Researcher: The target is lipopolysaccharide heptosyltransferase II from Gammaproteobacteria, possibly just one domain of it: MNILVIGPSWVGDMMMSHSLYQQLRIQYPHCNIDVMAPNWCKALLARMPEVRNAIEMPLGHGTFALGERYRLGKKLRGQYEMAIVLPNSLKSALIPLFAKISVRRGWKGESRYFLLNDLRNNKRDYPMMVQRYVALAFEKMPYRTRKQSRC

The starting design is a 70-residue minibinder: MDIDAIIKRSLHTQARILQEAVELSKYFPEDDYEQVKEAFDYFDEFYEKNGSSEELKQMKRAIDKFEKRQ

How does it sit?

Modeller: The binder's first helix runs from the target's Tyr126 and Phe138, past Ser19 and Met15, to Arg47. Its second helix covers the target's Trp10, Val11, Met16 and Met128. All structures and outcomes here are computed predictions, not measurements. Each trial is compared with the best design so far, the parent sequence, which changes only when a variant beats it.

Researcher: The first trial pairs I3V with D32Q. Ile3 rests against the target's Tyr126, Gln131, Val134, Ala135 and Phe138, while Asp32 grazes its Val11 and Trp40. What happens?

Modeller: Predicted affinity is essentially unchanged. Val3 gives up the target's Ala135 and Phe138, while Gln32 meets its Trp10 and Trp40 and hydrogen-bonds to the Val11 backbone. Loss and gain may cancel.

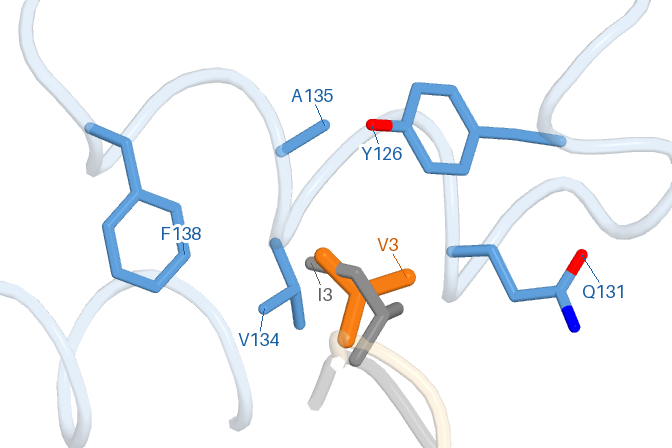
I3V beside the target's Tyr126, Val134 and Phe138, with the old side chain gray, the new one orange and target residues blue. Here and below, any dashes link polar atoms that lie close in one sampled model; the discussion ignores those that don't recur across predictions.

Researcher: What about I6A with S10N? Ile6 touches the target's Gln23, Val134 and Phe138, and Ser10 hydrogen-bonds to its Ser19.

Modeller: The modelled interface deteriorates. No reliable pose emerges, and the effects of the two replacements cannot be separated.

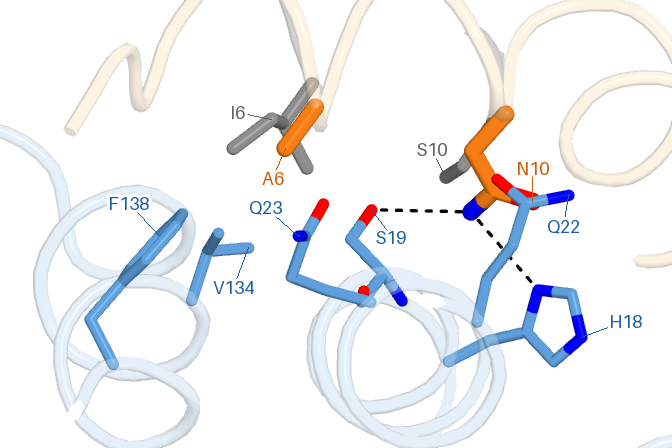
S10N and I6A near the target's Ser19, Gln22, Gln23 and Val134.

Researcher: And D2T with D31A? Neither aspartate makes lasting contact with the target.

Modeller: The variant comes out level in the prediction. Neither new side chain engages the target either, which probably explains it.

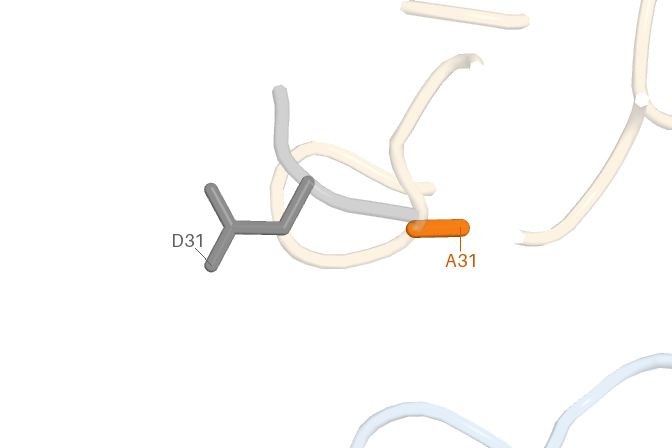
D31A, with the old binder laid onto the new pose and no target residue close enough to draw.

Researcher: Suppose D2T accompanies Q35S, where Gln35 leans on the target's Trp10.

Modeller: Predicted affinity increases, and both enter the parent sequence. Ser35 keeps that contact and hydrogen-bonds to the target's Gly12 backbone, while the binder's Asp32 bonds to the backbone of target Val11. Thr2 makes no steady contact, so a small polar residue fitting this stretch is the likelier explanation, though Q35S is not isolated.

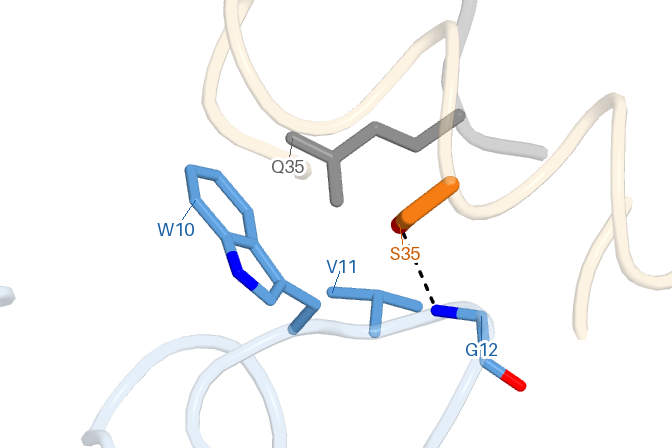
Q35S beside the target's Trp10, Val11 and Gly12.

Researcher: How does Q14H fare? Gln14 hydrogen-bonds to the target's Ser19.

Modeller: The modelled interface holds steady. His14 makes the same bond, so it seems an even exchange.

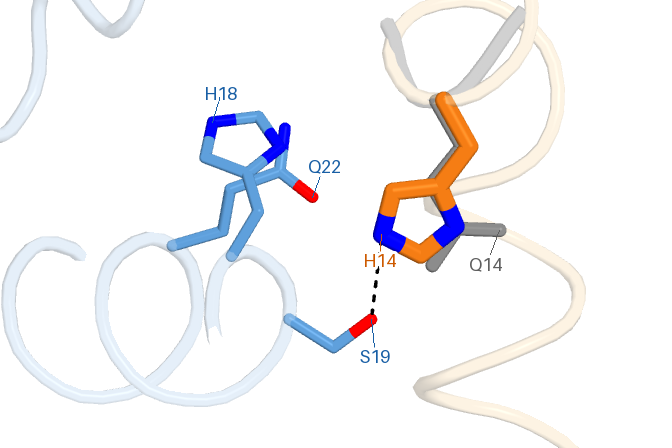
Q14H with the target's His18, Ser19 and Gln22.

Researcher: Take T13Q with E20M. Thr13 touches the target's His18, and Glu20 forms a salt bridge with its Arg47.

Modeller: That pair comes out behind in the prediction, without a dependable pose. Methionine cannot supply the salt bridge, but the longer residue at 13 could also contribute.

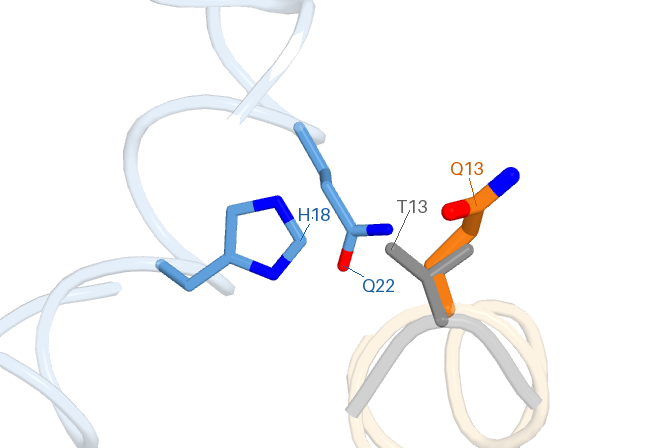
T13Q near the target's His18 and Gln22.

Researcher: What if E20L alone replaces that partner of the target's Arg47?

Modeller: Predicted affinity decreases sharply, and the binder's placement becomes uncertain. Leucine offers packing but no charge, which suggests the arginine needs an acidic partner.

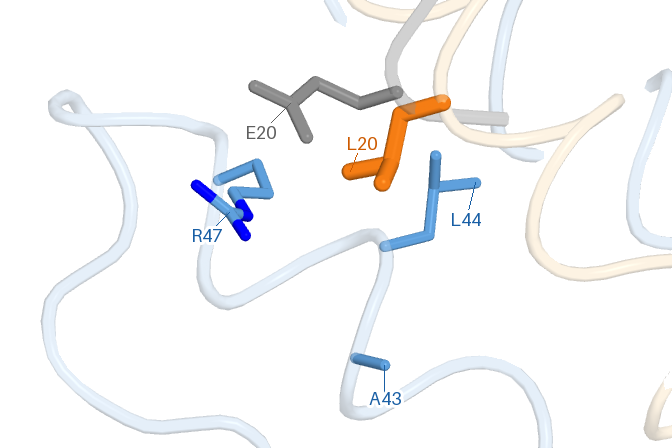
E20L near the target's Ala43, Leu44 and Arg47.

Researcher: Consider Q14M, E20D and E38K. Gln14 bonds to the target's Ser19, Glu20 pairs with its Arg47, and Glu38 just brushes its Met16.

Modeller: Predicted affinity stays about the same. Asp20 preserves the salt bridge, consistent with charge mattering more than length. Met14 trades its hydrogen bond for packing against the target's Met15 and His18, and Lys38 remains marginal.

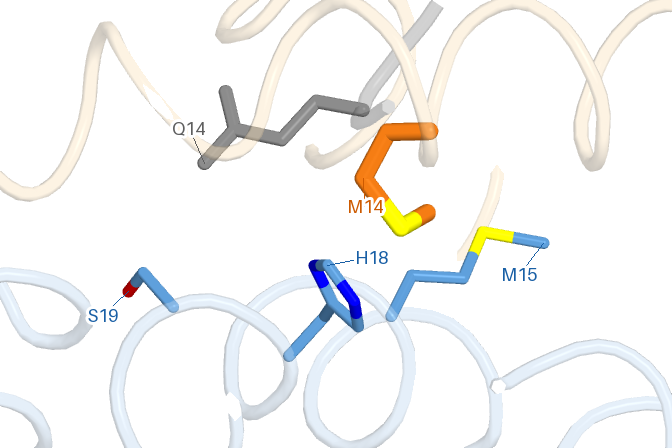
Q14M with the target's Met15, His18 and Ser19.

Researcher: And I7R? Ile7 lies against the target's Val130 and Gln131.

Modeller: The modelled interface deteriorates severely, leaving no trustworthy pose. A long, charged side chain probably fits poorly against this largely nonpolar patch.

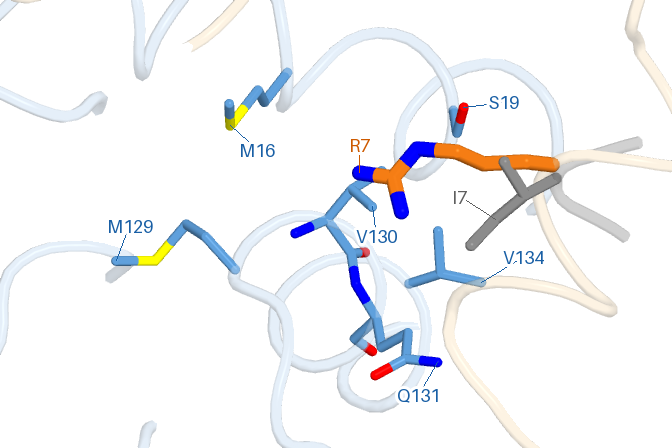
I7R, laid onto the earlier design's pose, near the target's Val130, Gln131 and Val134.

Researcher: What does S10N do by itself, given Ser10's bond to the target's Ser19?

Modeller: It is expected to enhance affinity and joins the parent sequence. Asn10 packs against and hydrogen-bonds to the target's Gln22, plausibly because its amide reaches farther than a hydroxyl. The earlier setback may therefore reflect I6A, the pairing or the older background.

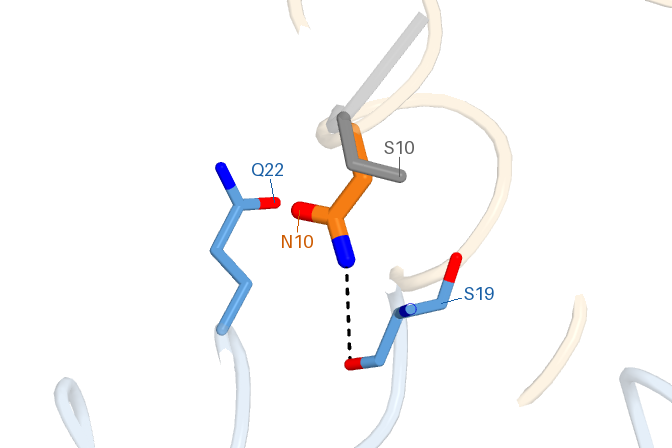
S10N beside the target's Ser19 and Gln22.

Researcher: I3V and D32Q now return. Ile3 has its original contacts, while Asp32 touches the target's Trp10 and Val11 and bonds to its Trp40 and Val11 backbone. What results?

Modeller: This time the pair comes out ahead in the prediction and is kept. Val3 gives up only the target's Phe138. Gln32 retains the backbone bond and packs against target Trp40 instead of bonding to it. The intervening replacements may have shifted the fit, since identical edits now fare differently.

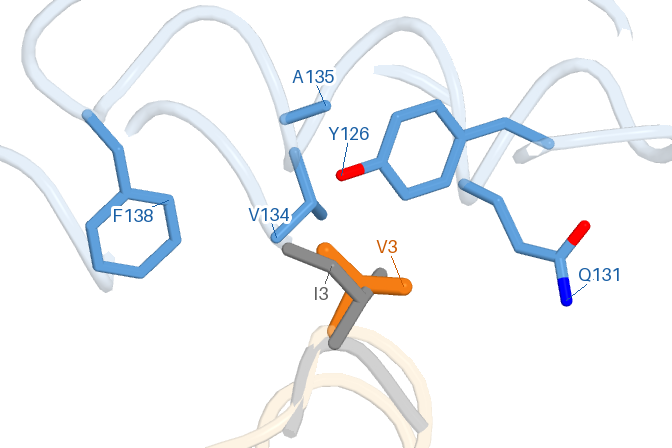
I3V among the target's Tyr126, Gln131, Val134, Ala135 and Phe138.

Researcher: How about I17F, V36I and A62I? Ile17 touches the target's His18 and Met48, Val36 touches its Val11, and Ala62 has no steady partner.

Modeller: The modelled interface improves, so all three carry forward. Phe17 additionally reaches the target's Met15, Leu44 and Arg47, and Ile36 adds its Met15, while Ile62 stays unengaged. Fuller hydrophobic packing is a likely reason, though credit cannot be divided.

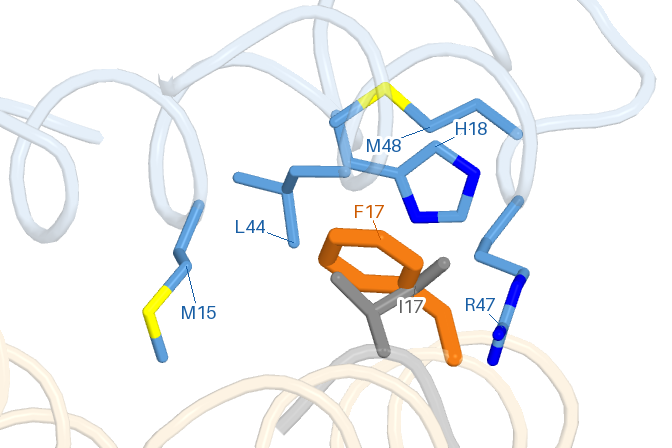
I17F among the target's Met15, His18, Leu44, Arg47 and Met48.

Researcher: Then I6M, I7V and Q14F? On the target, Ile6 touches Gln23, Val134 and Phe138, Ile7 touches Val130, Gln131 and Val134, and Gln14 bonds to His18 and Ser19.

Modeller: These are expected to reduce affinity greatly. Met6 swaps the target's Phe138 for its Gln22, Val7 loses its Val134, and Phe14 lies on its Met15 without hydrogen bonds. Thinner packing and lost polar contacts may compound each other.

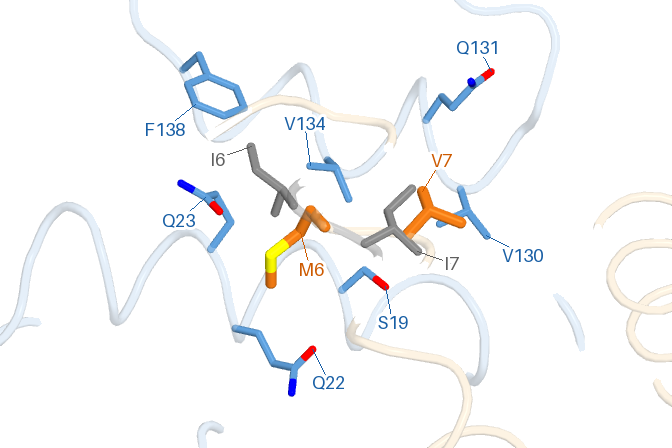
I6M and I7V near the target's Gln23, Val130, Val134 and Phe138.

Researcher: Another trial combines I6A, F46L and N50H. Ile6 has those same contacts, and neither Phe46 nor Asn50 steadily touches the target at this stage.

Modeller: Predicted affinity increases, and the parent sequence takes all three. Ala6 keeps only the target's Gln23, but Val3 reaches its Phe138 and Asn10 bonds to its Ser19 backbone. Leu46 and His50 stay unengaged. Less bulk may let the helix settle, although alanine gave no such result in its earlier combination.

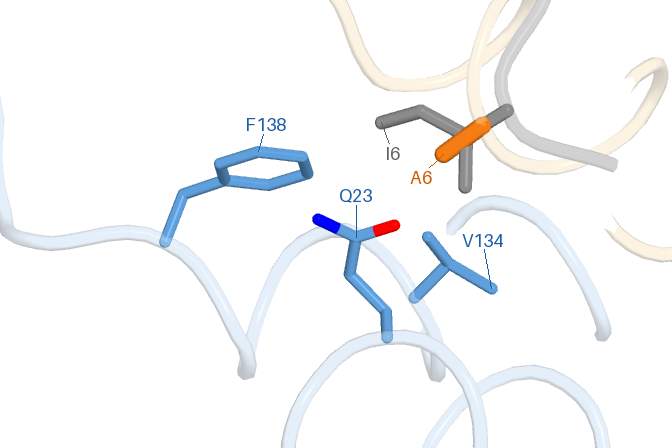
I6A near the target's Gln23, Val134 and Phe138.

Researcher: What of R9N with L46A? Arg9 bonds to the target's Gln23 and touches its Ile26, while Leu46 has no lasting contact.

Modeller: The variant comes out ahead in the prediction and is adopted. Asn9 merely skims the target's Ile26, and Ala46 has no steady partner. Asn10's backbone bonds to target Gln22 and Ile36 regains target Met15, but the contacts do not clearly explain the gain.

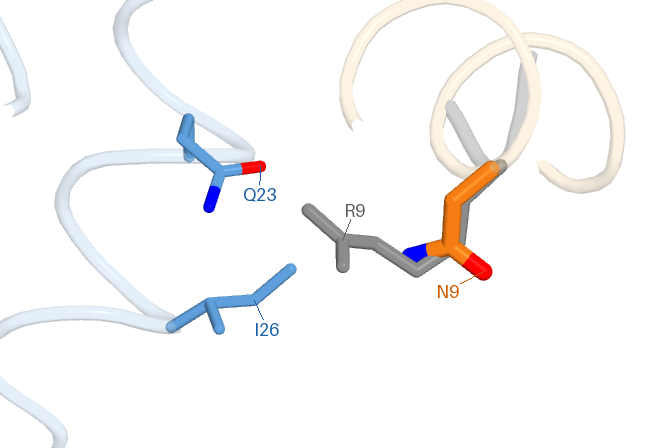
R9N near the target's Gln23 and Ile26.

Researcher: And Q32N with I36E? Gln32 sits against the target's Trp10, Val11 and Trp40 and bonds to the Val11 backbone. Ile36 touches its Val11 and Met15.

Modeller: Predicted affinity decreases steeply, with no credible pose. Placing a charge against nonpolar residues is a plausible cause, though shortening residue 32 may matter too.

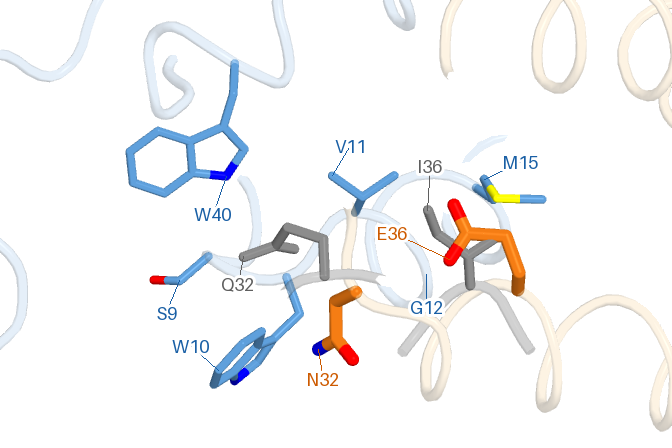
Q32N and I36E, laid onto the earlier design's pose, near the target's Trp10, Val11, Met15 and Trp40.

Researcher: What about F28Y with F43Y? Phe28 contacts the target's Val11 and Leu44, and Phe43 its Met15 and Met16.

Modeller: The modelled interface deteriorates markedly. Tyr28 exchanges the target's Leu44 for its Trp40, and Tyr43 bonds to its Met15 backbone instead of packing against that residue. Gln14 also loses bonds to target Ser19 and Gln22. The added hydroxyls may disturb snug nonpolar contacts.

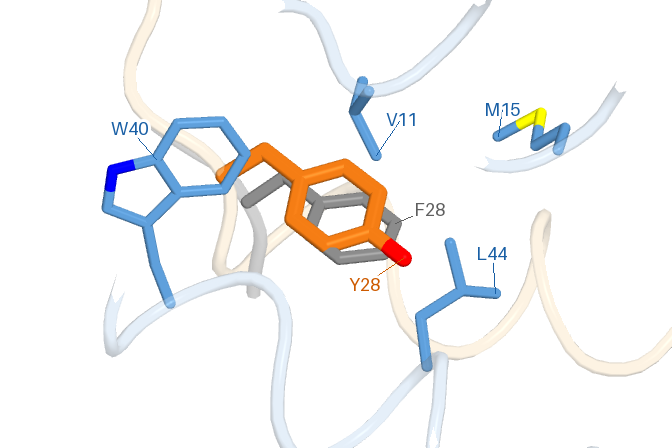
F28Y near the target's Val11, Met15, Trp40 and Leu44.

Researcher: Which design is best overall?

Modeller: The one reached with R9N and L46A, which is far ahead of the start in the prediction and has a confidently modelled interface: MTVDAAIKNNLHTQARFLQEAVELSKYFPEDQYESIKEAFDYFDEAYEKHGSSEELKQMKRIIDKFEKRQ

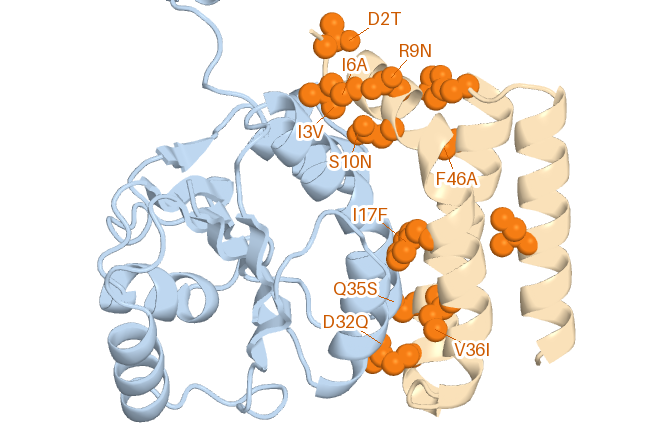
The final complex, with the target pale blue, the binder pale orange and side chains that differ from the start as orange spheres.

Researcher: So what does this target want from a binder?

Modeller: The predictions favor hydrophobic packing around the target's Val11, Met15 and Leu44, supplied by the binder's Phe17, Phe28, Ile36 and Phe43. A second patch, around target Val130 and Val134, suits Ile7 with compact Val3 and Ala6 nearby. Binder position 20 needs an acid facing the target's Arg47. Amides at 10 and 14 suit the target's His18, Ser19 and Gln22, although 14 tolerated histidine and methionine in an earlier background. Gln32 and Ser35 bond to the target's backbone at Val11 and Gly12.

The predictions argue against a nonpolar residue at 20, arginine at 7 and, less certainly because they came in pairs, glutamate at 36 or tyrosines at 28 and 43. Many of these preferences rest on combined replacements, and some shift with the surrounding sequence.